Scientist: The target is NifB, a bacterial protein that helps build the iron-molybdenum cofactor of nitrogenase; the chain we have may be only one domain of it. The binder is a nanobody. Both are numbered sequentially along the chains shown here, so the nanobody numbers follow no antibody scheme.

Target: MKVAFATQDLRRVDAHFGWAKNIAIYDVAPSGHVFLKAVEFEGDLKEDGDDDKLAPKIEAIKDCAILYVAAIGGAGAARVVANNIHPIKVNKPENILALLEKLERVLKGTPPPWLRKALAKDQRRTFEFDE

Starting binder: QVQLQESGGGLVQAGGSLRLSCAASGSFSSIYQMGWYRQAPGKQRELLASIYNGKYTSYADSVKDRFTISRDNAKNTVYLQINSLKPEDTAVYYCNSAVKLRSGTYDGYWGQGTQVTVSS

Modelled complex:
């Protein structure tokens, strides 16, 4: 599954979604992770009267199942969820590699319901809706 | 535009060692990450080790004590030292790298792989 990270330095989840300089994207499986890409965003930090400053970030992550952020506003969160992306807010800066390793361990075991739903996003039909 | 060339594979006895190399060449502005993967017949490709910004390393638990990743920044070359080899280490070993060509995007590139065969 594809997982996105809002990051200033490509190493930690330390950015508000709206002002993140970078979004790093990895593919994650029980067998490990693969770096897919990192997209850099400039000029997003401000006040230009642009009417949709989040659209480029939403487009960059539209095929991701999970988004890790340090913070996200209500409008941003609603758009992320509307694209079937599960946002996760970290309480303090976390290493992206540490989060990837945690996800790998969870995927080797029994994933929680929210993660099973995120895994179903990309492909298989949702063979269940709630079980 | 970017090519990754693996070398150093081959046939080796159990208990032996190999040093794999992967050189990045072509037209690019920077390399964020280089890493090593392997795929045995009938198995999924697995991550072994990565090095980020030429400094920060990560290892799969299964190889942490036997494998060492390193990088020569001047040559844009990453190495994987693989020690105490076992028959189950037999696989094709792949290099992967996150490379920024020109604009604000890093993309992933793969080499063609190098075969490692460990005889018992």
């Amino acid at each position: 599954m594809k997982v996105a990270f809002a990051t200033q330095d490509l190493r930690r989840v330390d950015a508000h979604f709206g002002w993140a300089k970078n979004i790093a994207i990895y593919d994650v499986a029980p067998s490990g992770h693969v770096f897919l890409k990192a997209v850099e965003f400039e000029g997003d930090l401000k006040e230009d009267g642009d009417d949709d400053k989040l659209a480029p970030k939403i487009e960059a992550i539209k095929d991701c199942a999970i988004l890790y952020v340090a913070a996200i506003g209500g409008a941003g969160a609603a758009r992320v969820v509307a694209n079937n992306i599960h946002p996760i807010k970290v309480n303090k800066p976390e290493n992206i590699l540490a989060l990837l390793e945690k996800l790998e361990r969870v995927l080797k075991g029994t994933p929680p319901p929210w993660l099973r739903k995120a895994l179903a996003k990309d492909q298989r039909r949702t063979f269940e809706f709630d079980e | 535009q970017v090519q990754l060339q693996e070398s150093g594979g081959g046939l080796v006895q159990a208990g032996g060692s190999l040093r794999l190399s992967c050189a990045a060449s072509g037209s690019f502005s920077s390399i964020y990450q280089m890493g090593w993967y392997r795929q045995a017949p009938g198995k999924q490709r697995e991550l072994l080790a990565s090095i980020y910004n030429g400094k920060y390393t990560s290892y799969a638990d299964s190889v942490k004590d036997r494998f060492t990743i390193s990088r020569d920044n001047a040559k844009n070359t990453v190495y994987l030292q693989i020690n105490s080899l076992k028959p189950e280490d037999t696989a094709v070993y792949y290099c992967n790298s996150a490379v920024k060509l020109r604009s604000g995007t890093y993309d992933g590139y793969w080499g063609q792989g190098t075969q490692v065969t460990v005889s018992s």

What does the site look like?

Colleague: Its core is the target strand H33 to E40, mostly greasy (V34, F35, L36, A38, V39) but ending in the acidic E40. Around it lie L10, R11, S31 and G32 in loops, Y26 in another strand, and L97, E101 and E104 in helices. In the starting binder, CDR3 does much of the work: K100 forms a salt bridge with target E40, Y106 rests on L10, F35 and A38, and A98 touches F35. In CDR1, Y32 reaches L10 and F35. In CDR2, Y52 meets L97 and Y56 meets R11. Bear in mind that the structures and the binding outcomes are both computed, scored by a model's view of the interface; nothing here is measured.

Scientist: First trial, two CDR3 mutations together, K100R and T105N. Weaker or stronger?

Colleague: Stronger, by a large predicted margin, so this pair becomes the incumbent. R100 keeps the salt bridge with target E40. T105 only brushes A38 and V39, whereas the N105 side chain hydrogen-bonds to the backbone of E40, and nearby N96 now touches V34. Asparagine's polar amide probably suits that exposed backbone, but the mutations came together, so the credit can't be divided.

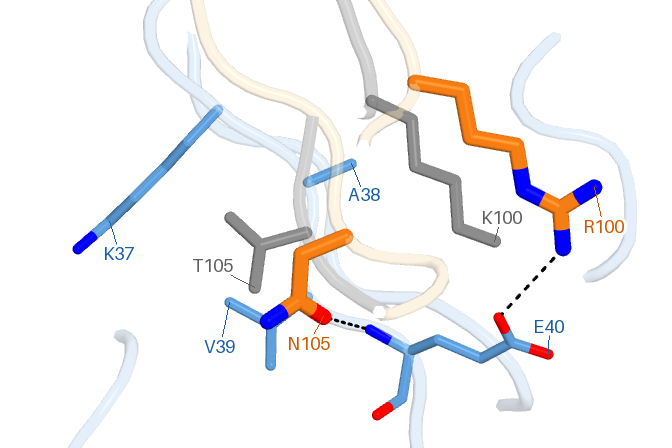
T105N and K100R beside target residues K37, A38, V39 and E40, with the old side chains in gray, the new ones in orange and the target in blue. Here and below, any dashes link polar atoms that lie close in one sampled model; only those that persist from model to model count as bonds in the text.

Scientist: Next, Q33M in CDR1 with D107E in CDR3. Is that variant better, worse, or the same as the incumbent?

Colleague: Worse, the model predicts, so the incumbent stays. Q33 only skims target F35, while M33 lies firmly against it. E107 keeps the same light contacts as D107, with F35, L36 and K37. N96 loses V34. A greasy contact is gained and binding still drops, which these contacts don't fully explain, and the pair can't be separated yet.

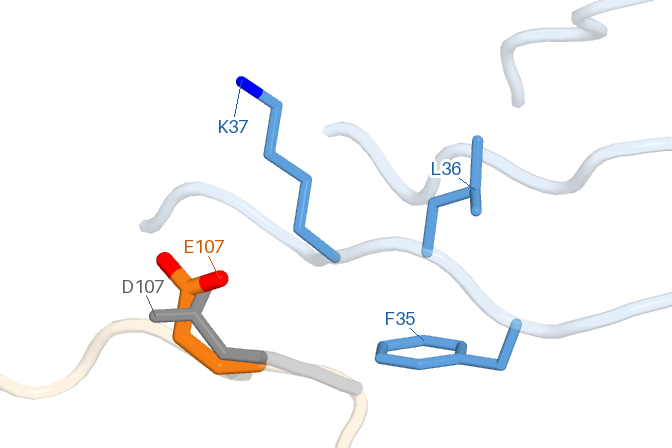
D107E beside target residues F35, L36 and K37.

Scientist: Is it correct to say that A98L with N105S, both in CDR3, outperforms the incumbent?

Colleague: Incorrect; it is predicted to underperform badly, and it is dropped. In the incumbent, A98 sits against target F35 and N105 holds the backbone of E40. With both mutations the model finds no pose it trusts, so there are no new contacts to read. Leucine's extra bulk at 98 may be hard to accommodate, though serine at 105 could share the blame.

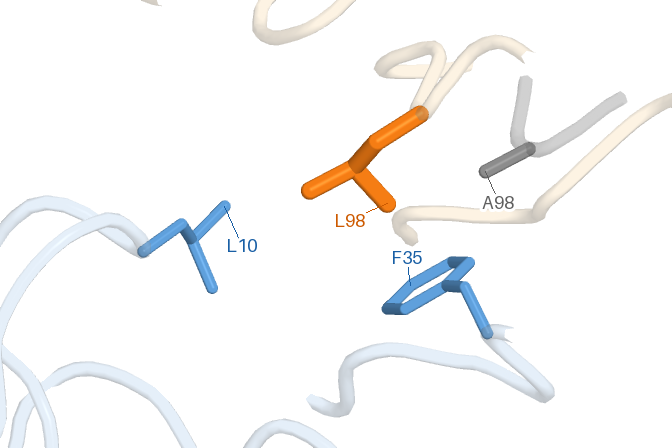
A98L beside target residues L10 and F35.

Scientist: What's the verdict on G104R plus Y106F, again in CDR3?

Colleague: Unfavourable, with weaker predicted binding; the incumbent holds. G104 has only a slight contact with target E40, and R104 lies against it. F106 keeps everything Y106 has: L10, F35, A38 and the backbone pairing with A38. N105 gains V39 and N96 loses V34. Opposite charges at 104 and E40 look attractive on paper, so the contacts don't account for the loss.

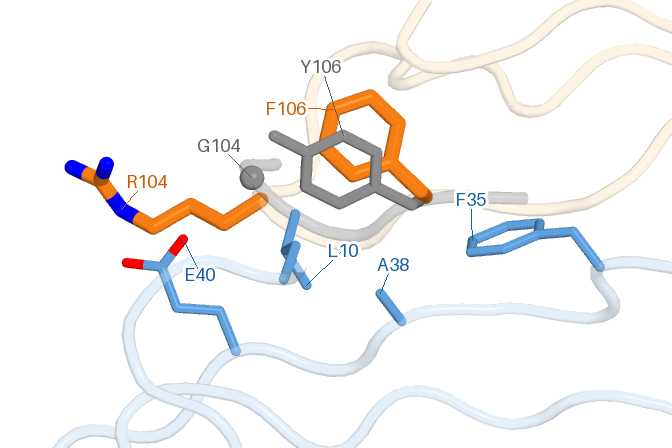
Y106F and G104R beside target residues L10, F35, A38 and E40.

Scientist: Now a single mutation in CDR2, Y56L. Does the binder attach better than before?

Colleague: No, about as before in the prediction, so it isn't carried forward. Y56 rests on target L97 in the incumbent, and L56 just grazes it. Losing most of that contact costs nothing visible, which suggests this side chain contributes little here.

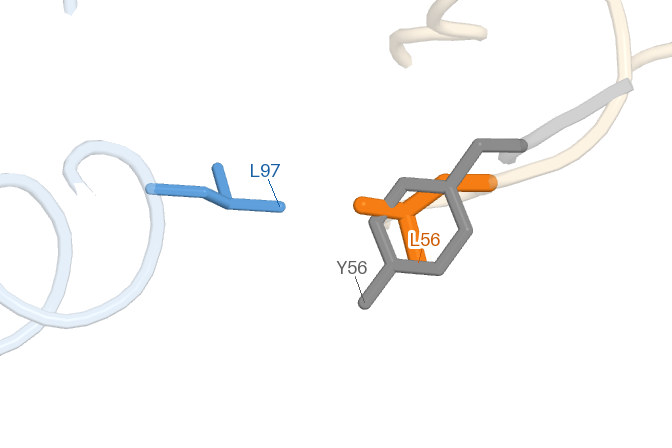
Y56L beside target residue L97.

Scientist: Q33M again, this time alone. Weaker or stronger?

Colleague: Much weaker, by prediction, and the incumbent stays. This isolates the methionine: it again lies against target F35 where Q33 only skims it, and again N96 loses V34, while Y56 moves onto R11. So M33 is harmful by itself. Perhaps a polar side chain is preferred here, but the contacts alone don't show why.

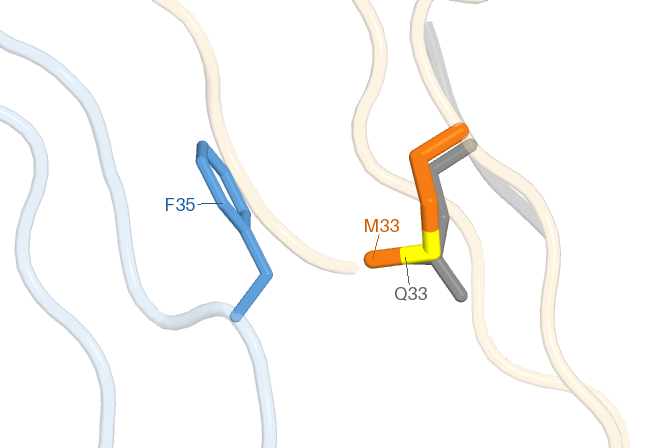
Q33M beside target residue F35.

Scientist: Is Y32W in CDR1 with A98V in CDR3 better, worse, or the same?

Colleague: Much worse, as modelled, so it is set aside. Y32 touches target L10 and F35, and its side chain hydrogen-bonds to L10's backbone. W32 adds R11 to those contacts but loses the hydrogen bond. V98 stays against F35, yet Y106 comes off F35 and N96 off V34. The lost hydrogen bond may matter, but the effects of the two mutations are tangled.

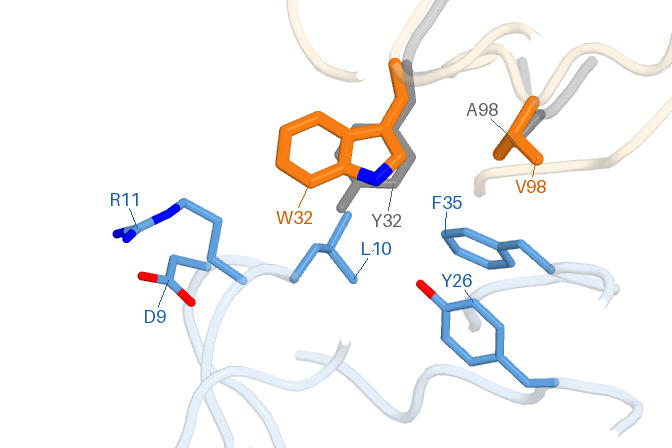
Y32W and A98V beside target residues D9, L10, R11, Y26 and F35.

Scientist: Is it correct to say that A98G, on its own, outperforms the incumbent?

Colleague: Correct; it is predicted to outperform it by a wide margin, and it becomes the new incumbent. G98 merely grazes target F35, where A98 rested on it, and N96 loses V34. In return, Q33 settles on F35, and Y32 and Y52 both hydrogen-bond to Y26. The smaller residue probably leaves room for its neighbours to settle closer.

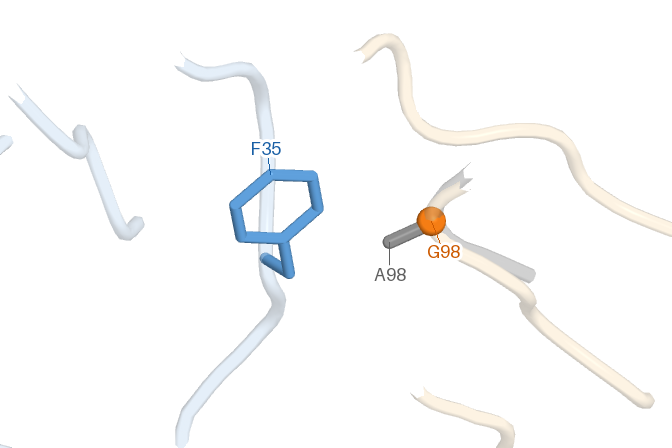
A98G beside target residue F35.

Scientist: What's the verdict on Y52F in CDR2 together with G98A, which puts the alanine back?

Colleague: Unfavourable, with far weaker predicted binding; the incumbent remains. Y52 hydrogen-bonds to target Y26 and touches L97, while F52 sits on L10 and R11 instead. A98 is back against F35. Q33 now hydrogen-bonds to Y26 but leaves F35, and Y32 loses its bond to Y26. Phenylalanine has no hydroxyl to replace tyrosine's, though the alanine may be just as much at fault.

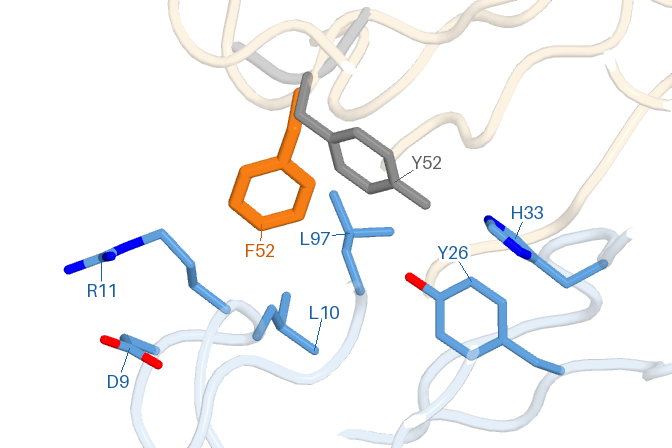
Y52F beside target residues D9, L10, R11, Y26, H33 and L97.

Scientist: And G98E with R100Q, both in CDR3: does the binder attach better than before?

Colleague: No, far less well, according to the model, and the pair is discarded. G98 lightly touches target F35, and R100 holds the salt bridge with E40. The variant has no pose the model will stand behind. Glutamine is neutral, so it can't form that salt bridge, but how much each mutation costs is unknown.

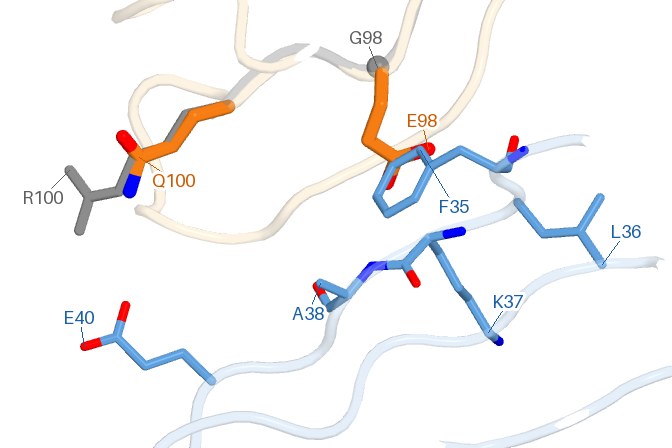
G98E and R100Q, laid onto the earlier design's pose, beside target residues F35, L36, K37, A38 and E40.

Scientist: Y32F in CDR1 and G104Y in CDR3. Weaker or stronger?

Colleague: Weaker, and by a lot in the prediction; no change of incumbent. F32 still rests on target L10 and F35, but without a hydroxyl it loses its hydrogen bonds to Y26 and to L10's backbone. Y104 lies against E40, which G104 only grazed. Elsewhere, Y52 loses Y26 and R100 loses its salt bridge with E40. Either mutation could be behind those wider losses.

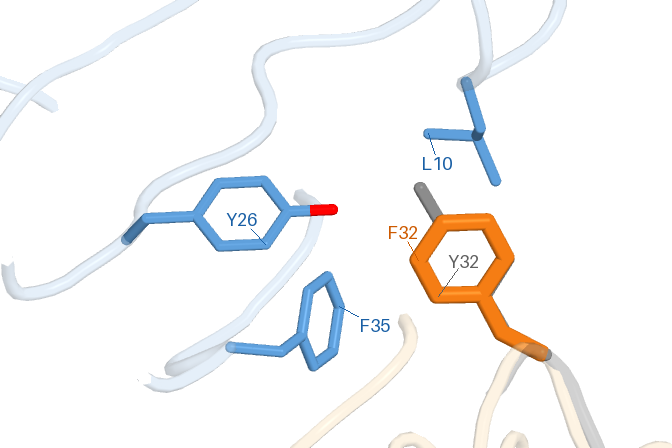
Y32F beside target residues L10, Y26 and F35.

Scientist: Y52F by itself now. Better, worse, or the same?

Colleague: Worse, the model expects, so tyrosine stays. F52 still touches target L97 and rests on Y26, but the hydrogen bond to Y26 is gone, and S58 picking up L97 doesn't make up for it. With the mutation isolated, the missing hydroxyl is the likely cause.

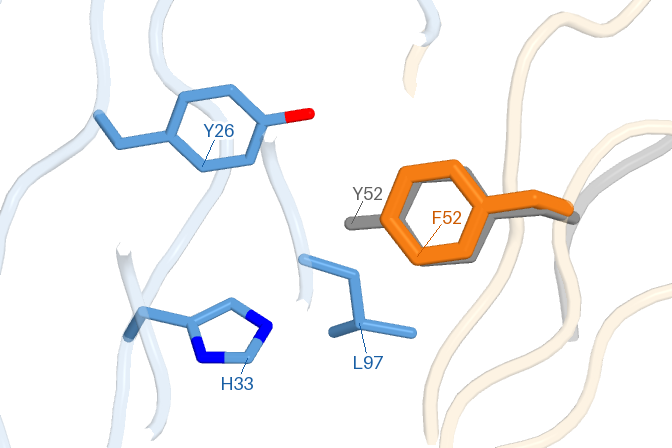
Y52F beside target residues Y26, H33 and L97.

Scientist: Is it correct to say that S103D with Y106R, in CDR3, outperforms the incumbent?

Colleague: Incorrect; it is predicted to fall far short, and it goes no further. S103 skims target E40, and Y106 spans L10, F35 and A38. The variant's pose can't be trusted. Aspartate would put a second negative charge near E40, and arginine would swap an aromatic ring for a charge on a greasy patch; either could hurt.

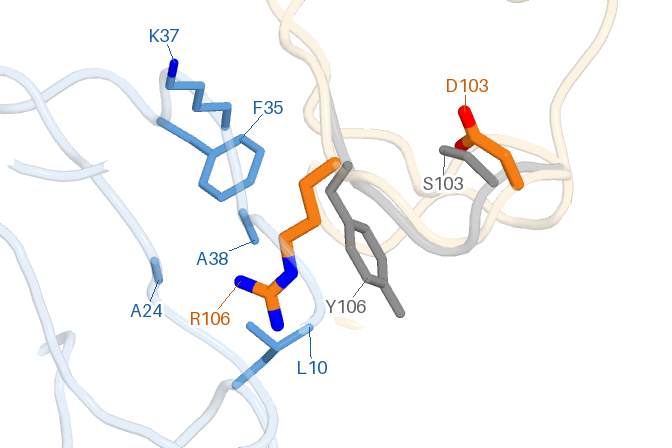
Y106R and S103D, laid onto the earlier design's pose, beside target residues L10, A24, F35, K37 and A38.

Scientist: What's the verdict on G108S, a lone CDR3 mutation?

Colleague: Neutral; predicted binding is about unchanged, and the incumbent stays. G108 pairs backbone to backbone with target L36, and S108 keeps that. Its side chain also hydrogen-bonds to the backbone of F35 and L36 and lies against both. Those extra contacts bring no visible gain, and the model doesn't show why.

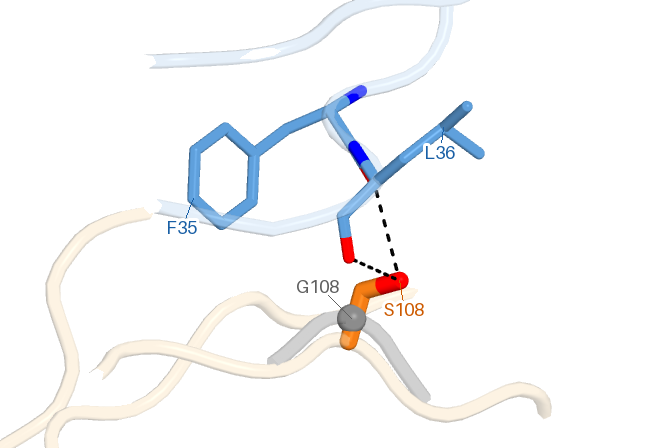
G108S beside target residues F35 and L36.

Scientist: G104L alone: does the binder attach better than before?

Colleague: No, much less well, on the model's reckoning, so glycine is kept. G104 only brushes target E40, and with leucine no dependable pose emerges. A bulky, greasy side chain is probably a poor neighbour for a charged residue. This time nothing else changed, so the loss belongs to position 104.

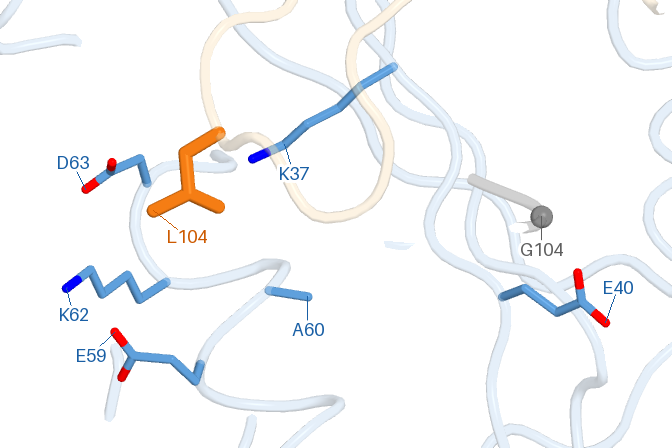
G104L, laid onto the earlier design's pose, beside target residues K37, E40, E59, A60, K62 and D63.

Scientist: N96S with Y106L, in CDR3. Weaker or stronger?

Colleague: Far weaker, as predicted, and the incumbent stands. N96 has slight contacts with target V34 and F35, while Y106 covers L10, F35 and A38. The model can't place the variant reliably. Leucine lacks tyrosine's aromatic ring, a plausible reason, though N96S isn't ruled out.

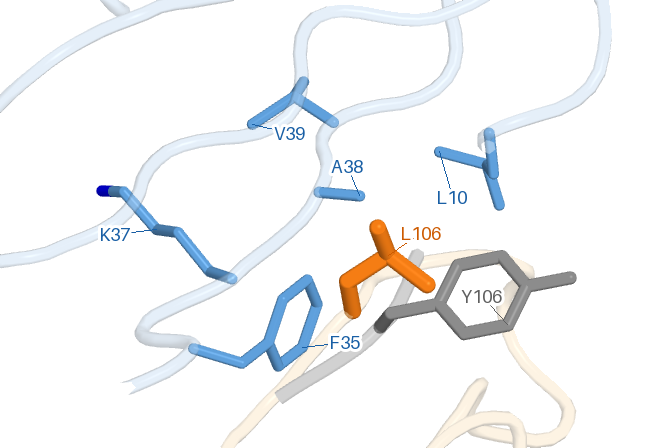
Y106L, laid onto the earlier design's pose, beside target residues L10, F35, K37, A38 and V39.

Scientist: And G104A with Y106W: better, worse, or the same?

Colleague: Much worse in the prediction, so it is rejected. W106 keeps tyrosine's contacts with target L10, F35 and A38, backbone pairing included. A104 has no lasting contact with the target, and Y52 loses its hydrogen bond to Y26. That lost bond may contribute, but the two mutations can't be told apart.

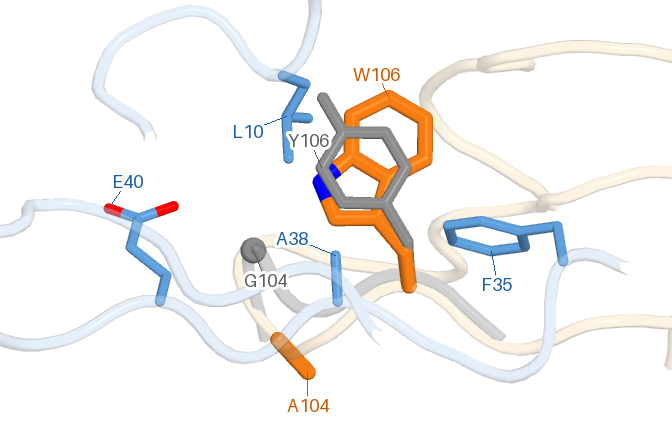
Y106W and G104A beside target residues L10, F35, A38 and E40.

Scientist: Which design ends up on top?

Colleague: The one carrying K100R, T105N and A98G, predicted to bind far better than the starting binder.

Final binder: QVQLQESGGGLVQAGGSLRLSCAASGSFSSIYQMGWYRQAPGKQRELLASIYNGKYTSYADSVKDRFTISRDNAKNTVYLQINSLKPEDTAVYYCNSGVRLRSGNYDGYWGQGTQVTVSS

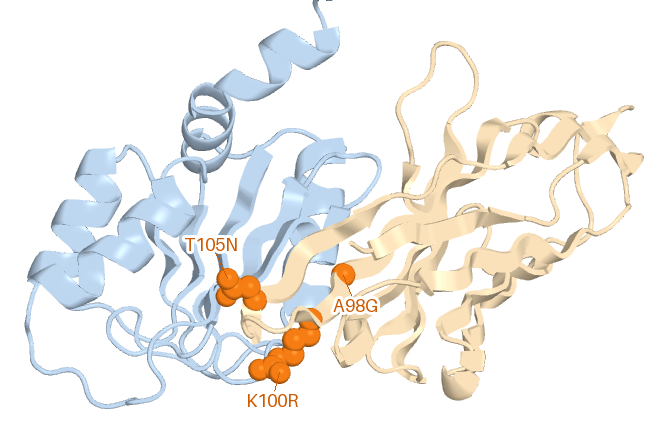
The whole final complex, with the target in pale blue, the binder in pale orange and the side chains that differ from the start as orange spheres.

Scientist: So what does this target want from a binder?

Colleague: The predictions favor a CDR3 that runs along the target strand and answers its acidic end. At 100, that means a positive side chain for E40; arginine and lysine both make the salt bridge. At 105, asparagine is favored for its hold on E40's backbone, though it arrived alongside K100R. At 98, glycine beats alanine in a direct comparison, and every larger residue tried there did badly, though always with a partner mutation. Position 104 also favors glycine: leucine fails alone, and arginine, tyrosine and alanine all sat in losing pairs.

At 106, tyrosine is the safe choice over L10, F35 and A38. Phenylalanine and tryptophan keep its contacts but lost in pairs, so their own effect is unsettled. At 52, tyrosine is favored for both its ring and its hydroxyl, which reaches Y26. Tyrosine at 32 looks similar, with less certainty. At 33, keep glutamine and avoid methionine, even though methionine touches F35 more. Positions 56 and 108 tolerate the single changes tried.

The broader lesson is that more contact isn't the same as better predicted binding. Avoid adding bulk at 98 and 104, and avoid giving up the polar groups that reach Y26 and E40. Whether any of these designs really binds is still unknown.